# Review of nanobody variants against a bacterial helix-turn-helix transcriptional regulator

Target, a bacterial helix-turn-helix transcriptional regulator: MENFHHTGGCPIRDVLSKLGDKWTMLIMVTLKTNGTMRFCDIQKTIGDISQRMLTVTLRSLETDGLVIRKVYAEVPPRVEYSLTEMGHSLMPHIESLVGWALEHMADILERRGVQQEVD

Starting nanobody, numbered sequentially along the chain: QVQLVESGGGMVQPGGSLRLSCAASGFTLNIYLMSWVRRAPGKGPEWVSSIFALFGRGLYADSVKGRFTISRDNAKNTLYLQMNSLKPEDTALYYCAKRIFGGGPSDTDWGQGTQVTVSS

In silico complex, binder last:
């Protein structure tokens, strides 16, 4: 008898899918660049993210262990977000992939145009 | 409200230099993929240069490598393009663009453009 998380999908695919999500990327870049932030400061820094989308995305990142949400017992309570050690460890890899993509995108697009003409 | 305002264009002789500026408001510039794109007379848009918040360096089209330098000033929320050794083929309307990596065309915000003309 086997109890698999296998039926739930591939964890590697789930991580890679997250890298393709624009809000996930933007929020992680924001926290990497600015450190620990409150919700409203994240929203203001990004400028055009809805409260709902920021909430959903932060929750997803927290669930996956990339972001930590800390609540401080103050009046009113102070809530802060930051990258975890795991979240920080992912950022150099994102940087490398983005750099590669930007450096090769013009060539890739040109090749796609030639392929379309032949096909 | 997102706004991008380019300035610094003008007329210059071949071999000259110009510095373009793009003042950004309504968002924090340093977390976005910021780009310069140009449109020469009678031609489509051509990517020139990009800078991303996680990089300490810019990326450049082959046609401008070694001559152009992209940079930003986070305190002024302003993007720059230093253009040296200008050639007549650099004549174009230069646009500042704000993109979200992983976004589509509708996620790009553009400025109005600033004209650069290189002629004798």
């Amino acid at each position: 008898m086997e109890n698999f998380h296998h039926t739930g999908g591939c964890p590697i695919r789930d991580v890679l899918s997250k890298l393709g999500d624009k809000w996930t990327m933007l929020i992680m870049v924001t926290l990497k660049t600015n450190g620990t932030m409150r919700f409203c400061d994240i929203q203001k820094t990004i400028g055009d993210i809805s409260q709902r989308m920021l909430t959903v995305t932060l929750r997803s990142l927290e669930t996956d262990g990339l972001v930590i949400r800390k609540v401080y017992a103050e009046v009113p309570p102070r809530v802060e977000y930051s990258l975890t050690e795991m979240g920080h460890s992912l950022m150099p890899h994102i940087e490398s992939l983005v750099g590669w993509a930007l450096e090769h995108m013009a060539d890739i697009l040109e090749r796609r145009g030639v392929q379309q003409e032949v096909d | 409200q997102v706004q991008l305002v380019e300035s610094g264009g003008g007329m210059v002789q071949p071999g000259g230099s110009l510095r373009l500026s793009c003042a950004a408001s309504g968002f924090t510039l340093n977390i976005y993929l910021m780009s310069w794109v140009r449109r020469a007379p009678g031609k489509g848009p051509e990517w020139v240069s990009s800078i991303f918040a996680l990089f300490g360096r810019g990326l450049y089209a082959d046609s401008v490598k070694g001559r152009f330098t992209i940079s930003r000033d986070n305190a002024k929320n302003t993007l720059y393009l230093q253009m040296n050794s200008l050639k007549p083929e650099d004549t174009a309307l230069y646009y500042c663009a704000k993109r979200i990596f992983g976004g589509g065309p509708s996620d790009t915000d553009w400025g109005q453009g600033t004209q650069v003309t290189v002629s004798s």

Every structure and every effect on binding described here was computed, not measured.

## 1. F52K

Carrying F52K, the nanobody was predicted to bind more weakly than the starting design. F52 in CDR2 had rested against target V29 and V98, whereas the lysine variant could not be placed reliably. A charged side chain probably suited this nonpolar patch poorly.

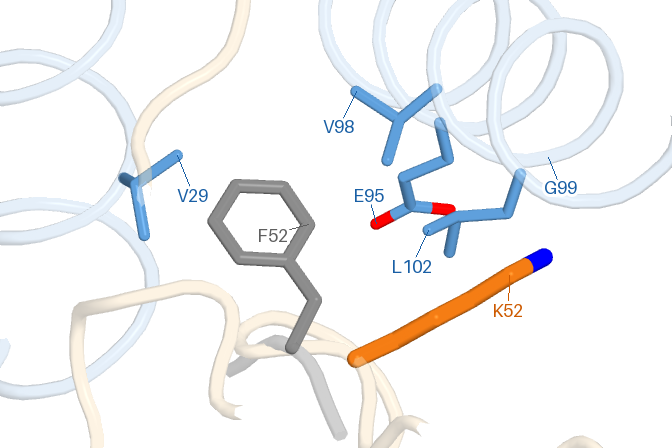
F52K, with the old side chain in gray, the new one in orange and target residues including V29 and V98 in blue. Throughout, dashed lines are the polar contacts of just the one model drawn; some don't hold up in repeat predictions, and the text doesn't count them.

## 2. I31Y

The modelled interface after I31Y was less stable. I31 in CDR1 had nestled among target L26, T30, T45 and I46. Tyrosine left target L26 and I46, reached V29 and T33, and hydrogen-bonded to N34. The binder shifted and its T28 lost a backbone hydrogen bond to target T45, suggesting that the ring was too bulky for the original fit.

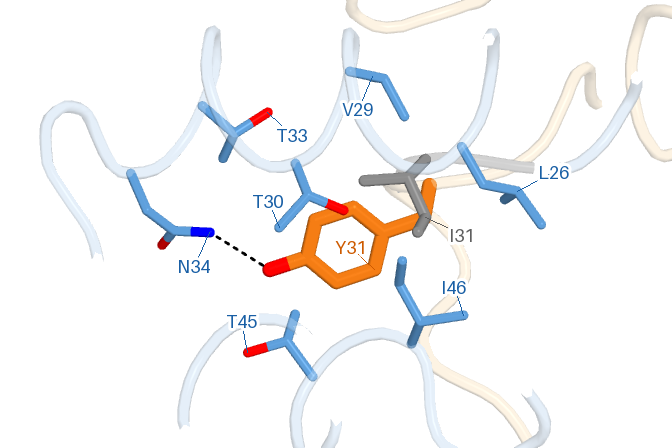
I31Y among target L26, T30, N34, T45 and I46.

## 3. T28D+F52L+L54V

Predicted affinity after T28D+F52L+L54V stood about level with that of the starting design, which was retained. In CDR1, D28 touched target T45 without threonine's hydrogen bonds. In CDR2, L52 only grazed target V29, while V54 traded target M91 and E95 for K32 and T33. The even result could have concealed opposing effects.

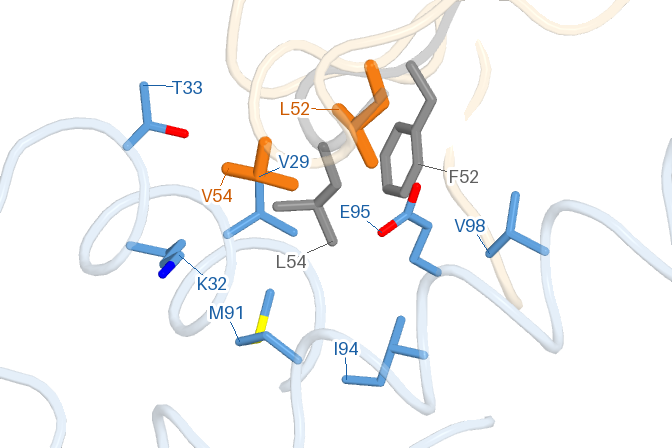
L54V and F52L near target V29, K32, T33, M91 and V98.

## 4. Y32M

Introduced into the starting design, Y32M produced a loss in predicted binding. Methionine preserved this CDR1 position's packing against target L26 but could not replace tyrosine's hydrogen bond to the backbone of target I46. The missing hydroxyl was the likely cost.

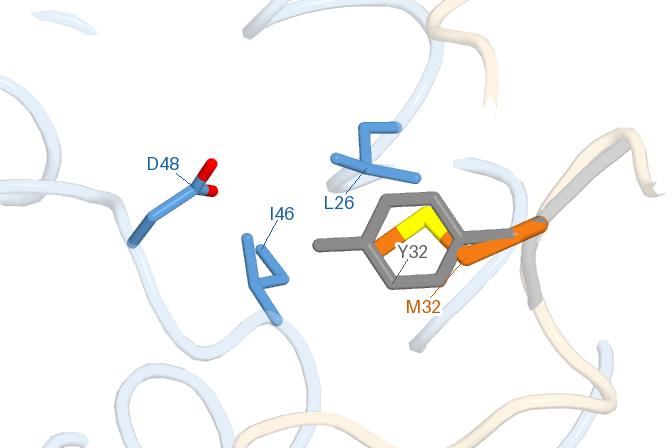
Y32M beside target L26, I46 and D48.

## 5. I31N+L33W+A53M

With I31N+L33W+A53M, the nanobody was expected to be a far weaker binder than the starting design. No dependable bound structure emerged. Asparagine put a polar group where binder I31 had met target L26 and I46, while the other substitutions added bulk near target L102 and T33. Any of these could have disrupted the fit.

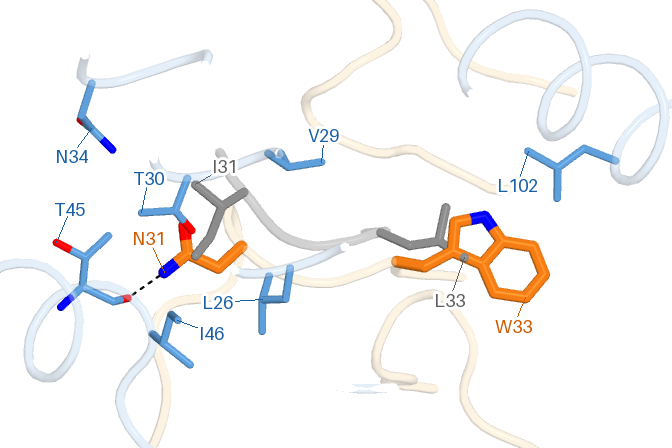
I31N and L33W with target L26, T45, I46 and L102.

## 6. G26T+F55V+K98Y

After G26T+F55V+K98Y, the interface was computed to be far less stable, and its geometry was uncertain. Previously, F55 in CDR2 had covered target E95, V98 and G99, and K98 in CDR3 had formed a salt bridge with target D48. Removing the ring and the charge plausibly hurt, although G26T in CDR1 could also have contributed.

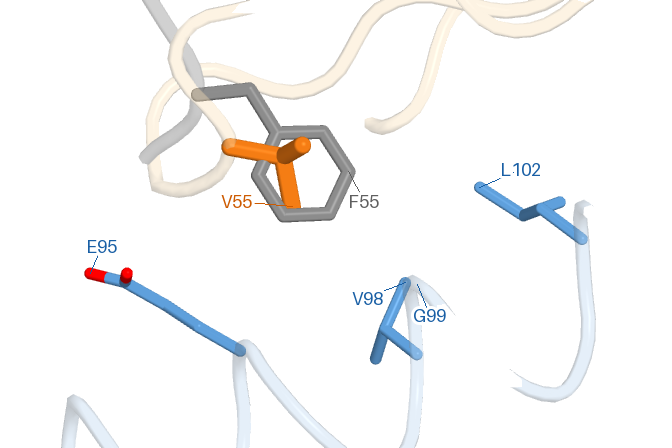
F55V near target E95, V98, G99 and L102.

## 7. F27I+L59D

Computed affinity after F27I+L59D fell below that of the starting design. Binder position 27 stayed at the fringe of target T45 and I46. In CDR2, aspartate largely gave up L59's contact with target L102, and binder F52 lost target V29. A carboxylate is a poor partner for leucine, making L59D the likelier cause.

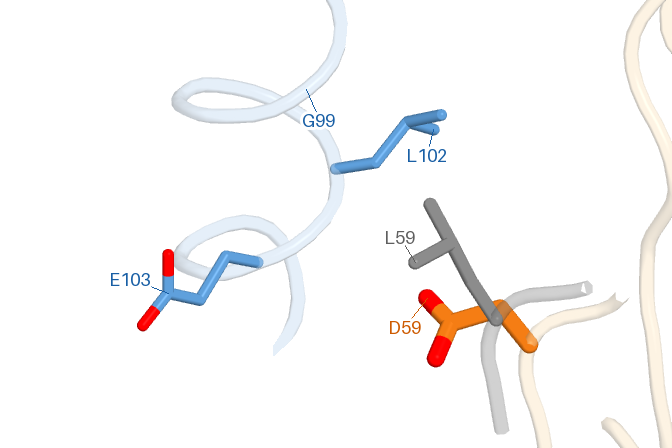
L59D beside target G99, L102 and E103.

## 8. G26V+I31N

Placing G26V+I31N in the starting design caused a large loss in predicted binding, with no trustworthy model of the complex. Binder G26 had only brushed target G47, whereas I31 had been well packed. This repeated setback with I31N suggested a need for a nonpolar side chain there, though that substitution was never tested alone.

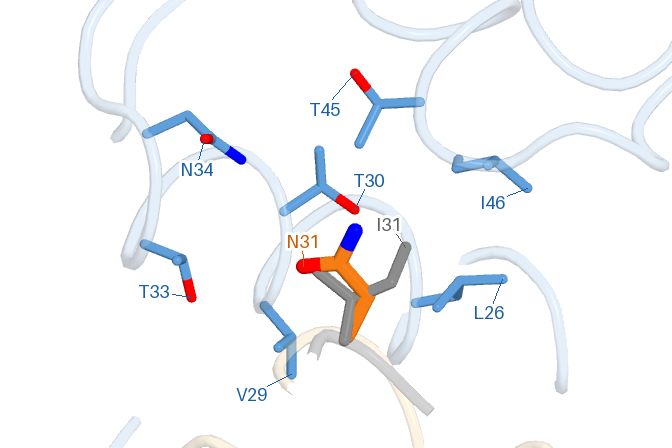
I31N among target L26, T30, T45 and I46.

## 9. I31V+F52L+L54V

Bearing I31V+F52L+L54V, the nanobody was modelled as a weaker binder than the starting design. The shorter V31 touched target T33 and T45 but no longer L26, T30 or I46. The binder moved, breaking the backbone hydrogen bond from its T28 to target T45. Variant 3 had shared both CDR2 substitutions, so the difference pointed to I31V, the absence of T28D, or both.

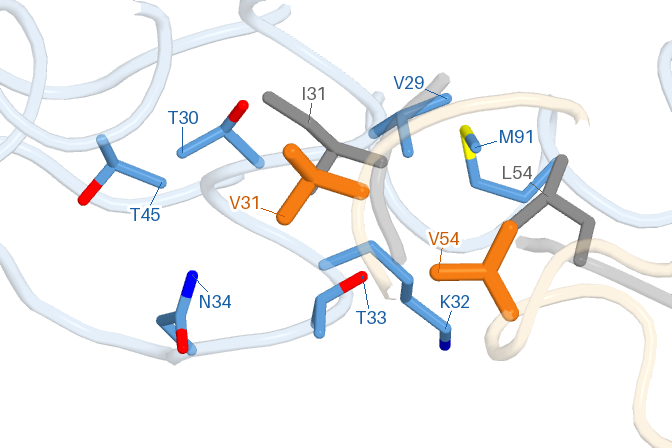
I31V and L54V with target V29, K32, T33 and T45.

## 10. T28D

The predicted interface after T28D alone was more stable, and this variant became the best design so far. Binder D28 kept the packing and backbone-to-backbone hydrogen bond with target T45, but threonine's additional hydrogen bond disappeared, as did contact between binder F55 and target E95. These contacts did not explain the gain.

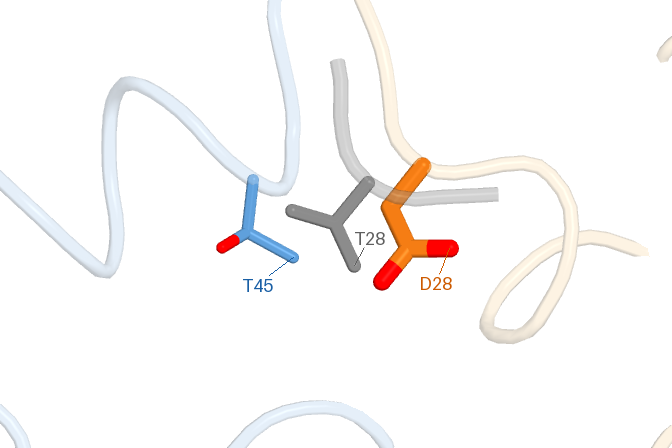
T28D beside target T45.

## 11. I31Y+L33I+L54V

Expected affinity after I31Y+L33I+L54V stood far below that of the T28D design. The new side chains could not be located with confidence. Binder L33 had touched target L102, and L54 had met target V29, M91 and E95. I31Y, already unfavorable alone, was a likely contributor, perhaps compounded by disturbing those contacts.

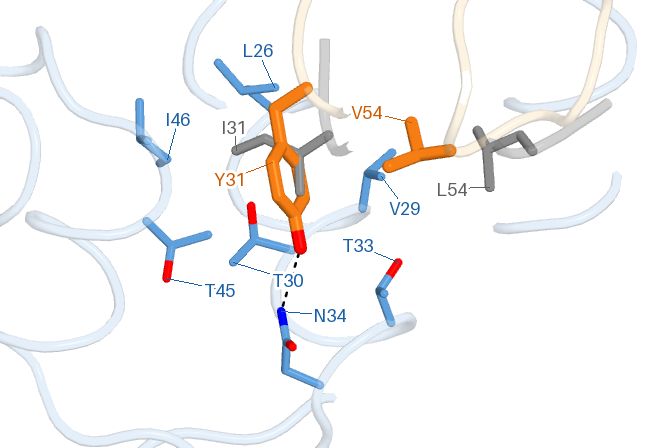
I31Y and L54V near target L26, V29, T33 and I46.

## 12. L54H+L59M+F101M

Added to the T28D design, L54H+L59M+F101M produced a loss in computed binding. Binder H54 hydrogen-bonded to target T33 but left M91 and E95, while binder M59 reached target E103 as well as L102. In CDR3, M101 retained target V98 but lost M25. The new contacts apparently did not repay the lost packing.

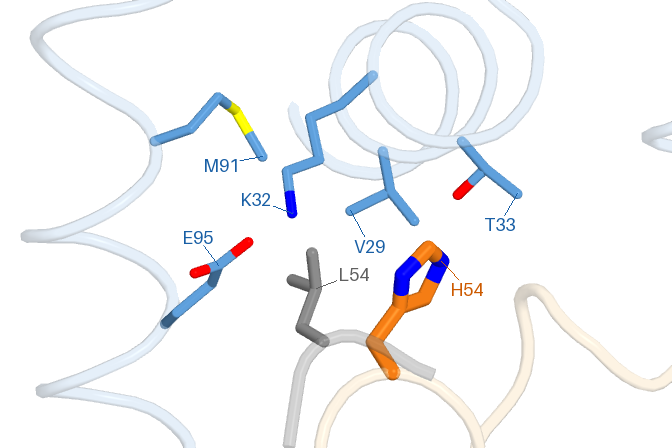
L54H among target V29, T33, M91 and E95.

## 13. F52L+G58I+G102L

Carrying F52L+G58I+G102L, the nanobody was predicted to bind more strongly than the T28D design, and all three substitutions were kept. In CDR3, glycine had scarcely reached target G20, whereas leucine lay against target G20, K22 and M25. Binder L52 made only glancing contacts, and I58 made no lasting ones.

The binder also shifted, bringing its V2 onto target G47 and its R57 onto target L102, while its L54 left target M91. The added CDR3 packing was the most direct explanation, but no variant isolated it.

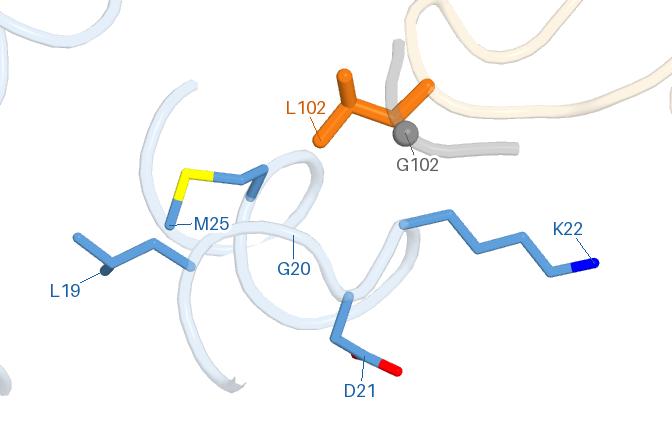
G102L against target G20, K22 and M25.

## 14. G26V+L54M+F55Y

After G26V+L54M+F55Y, the modelled interface was far less stable than that of variant 13. Binder V26 remained peripheral, M54 added target T33, and Y55 added target V29, while binder V2 lost target G47. The contacts did not account for so large a drop, although burying tyrosine's hydroxyl without a partner might have been costly.

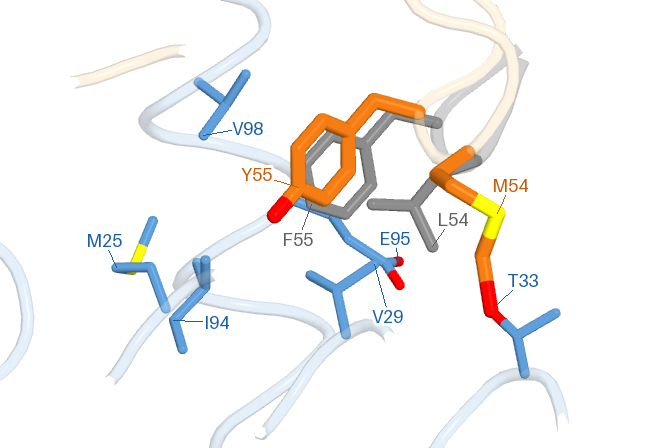
F55Y and L54M with target V29, T33, E95 and V98.

## 15. I100L

Predicted affinity after I100L stood below that of the best design so far. Either side chain at this CDR3 position touched target K22, W23 and L26. Elsewhere, binder L33 regained target L102 and binder V2 lost target G47. Isoleucine's branching may simply have fitted this surface more closely.

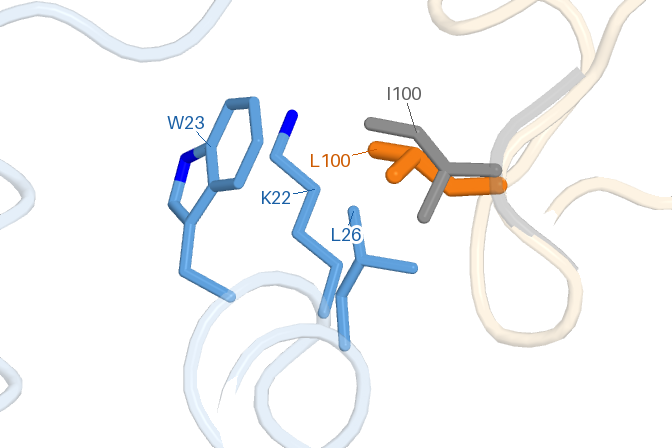
I100L against target K22, W23 and L26.

## 16. I31Y+R57K+L102F

Introduced into variant 13, I31Y+R57K+L102F produced a large loss in modelled binding. Binder Y31 again hydrogen-bonded to target N34, and binder D28 lost its hold on target T45. In CDR2, K57 lacked arginine's contact with target G99, while in CDR3, F102 exchanged target K22 for L19. The resemblance to variant 2 implicated I31Y without clearing the others.

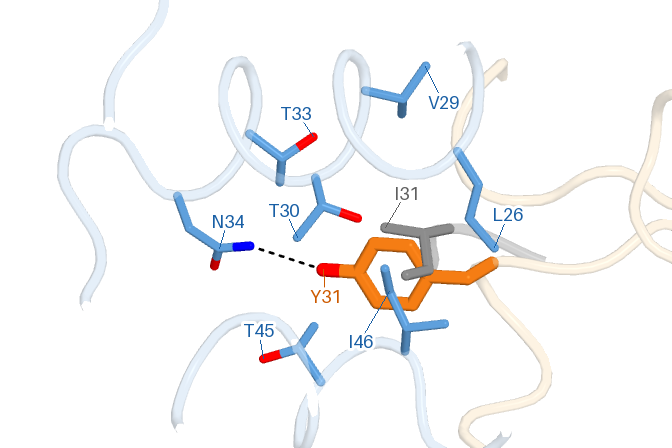
I31Y near target L26, T30, N34 and T45.

## 17. I31L+R57S

With I31L+R57S, the nanobody was expected to bind far more weakly than the best design so far. Binder L31 touched target T30 in place of L26, T45 and I46, and the short S57 hardly reached target G99 and L102. Lost packing in both loops probably mattered, but their shares could not be separated.

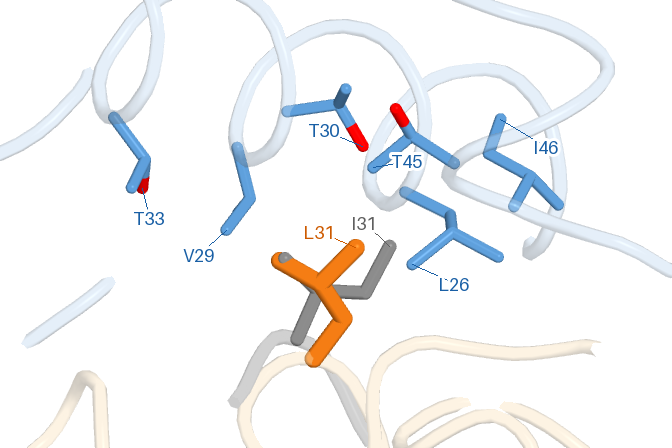
I31L among target L26, T30, T45 and I46.

## 18. G26Y+L54A

The computed interface after G26Y+L54A was more stable than that of variant 13, and both substitutions were kept. Binder Y26 only skimmed target K44 and G47, and A54 gave up leucine's close contact with target V29. Binder F55 now met that valine, and binder L33 regained target L102. Alanine may have made room for the neighboring ring, although G26Y could also have been responsible.

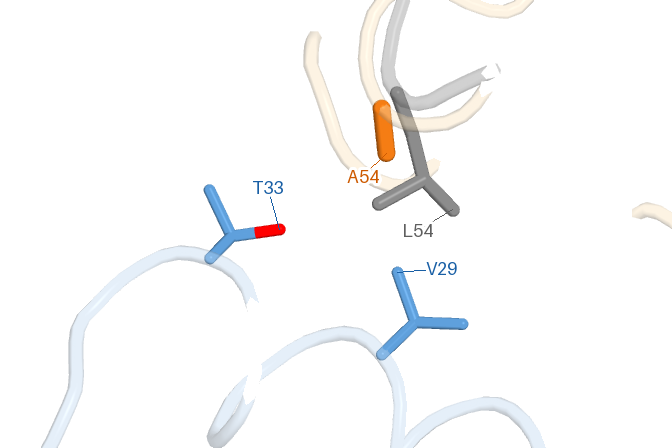
L54A beside target V29 and T33.

## The final design and what the target favored

Variant 18 was the best overall, with predicted binding far stronger than at the start. It carried G26Y+T28D+F52L+L54A+G58I+G102L.

Final sequence: QVQLVESGGGMVQPGGSLRLSCAASYFDLNIYLMSWVRRAPGKGPEWVSSILAAFGRILYADSVKGRFTISRDNAKNTLYLQMNSLKPEDTALYYCAKRIFLGGPSDTDWGQGTQVTVSS

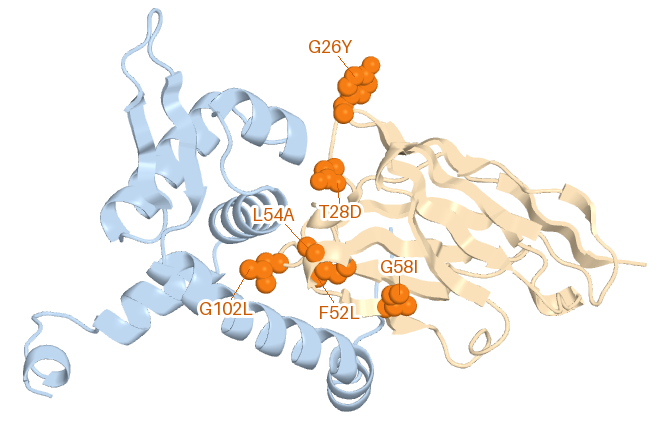
The final complex, with the target in pale blue, the binder in pale orange and side chains that differ from the start as orange spheres.

The predictions favored closely fitted nonpolar packing supported by polar anchors. In CDR1, that meant isoleucine at 31 against target L26, V29, T45 and I46, tyrosine at 32 bonding to the backbone of target I46, and aspartate at 28 beside target T45. In CDR3, the preferred set was I100, F101 and L102, covering the target around K22, M25 and L26, with salt bridges from binder K98 to target D48 and from binder D107 to target K22.

In CDR2, the best combination placed a small residue at 54 beside F55, which spanned target V29, E95 and V98. Binder R57 and L59 joined L33 of CDR1 around target L102, and R57 also paired with target E103. The confidently modelled final complex further set framework residues V37, R39, P45 and W110 against the target's terminal V118 and D119, though no variant probed them.

Single substitutions argued against lysine at binder position 52, tyrosine at 31, methionine at 32 and leucine at 100. Combined substitutions cautioned, less directly, against aspartate at 59 and against replacing F55, R57, K98 or F101. Most consistently, the predictions favored leaving binder I31 alone: every variant that changed it, even to valine or leucine, fared worse.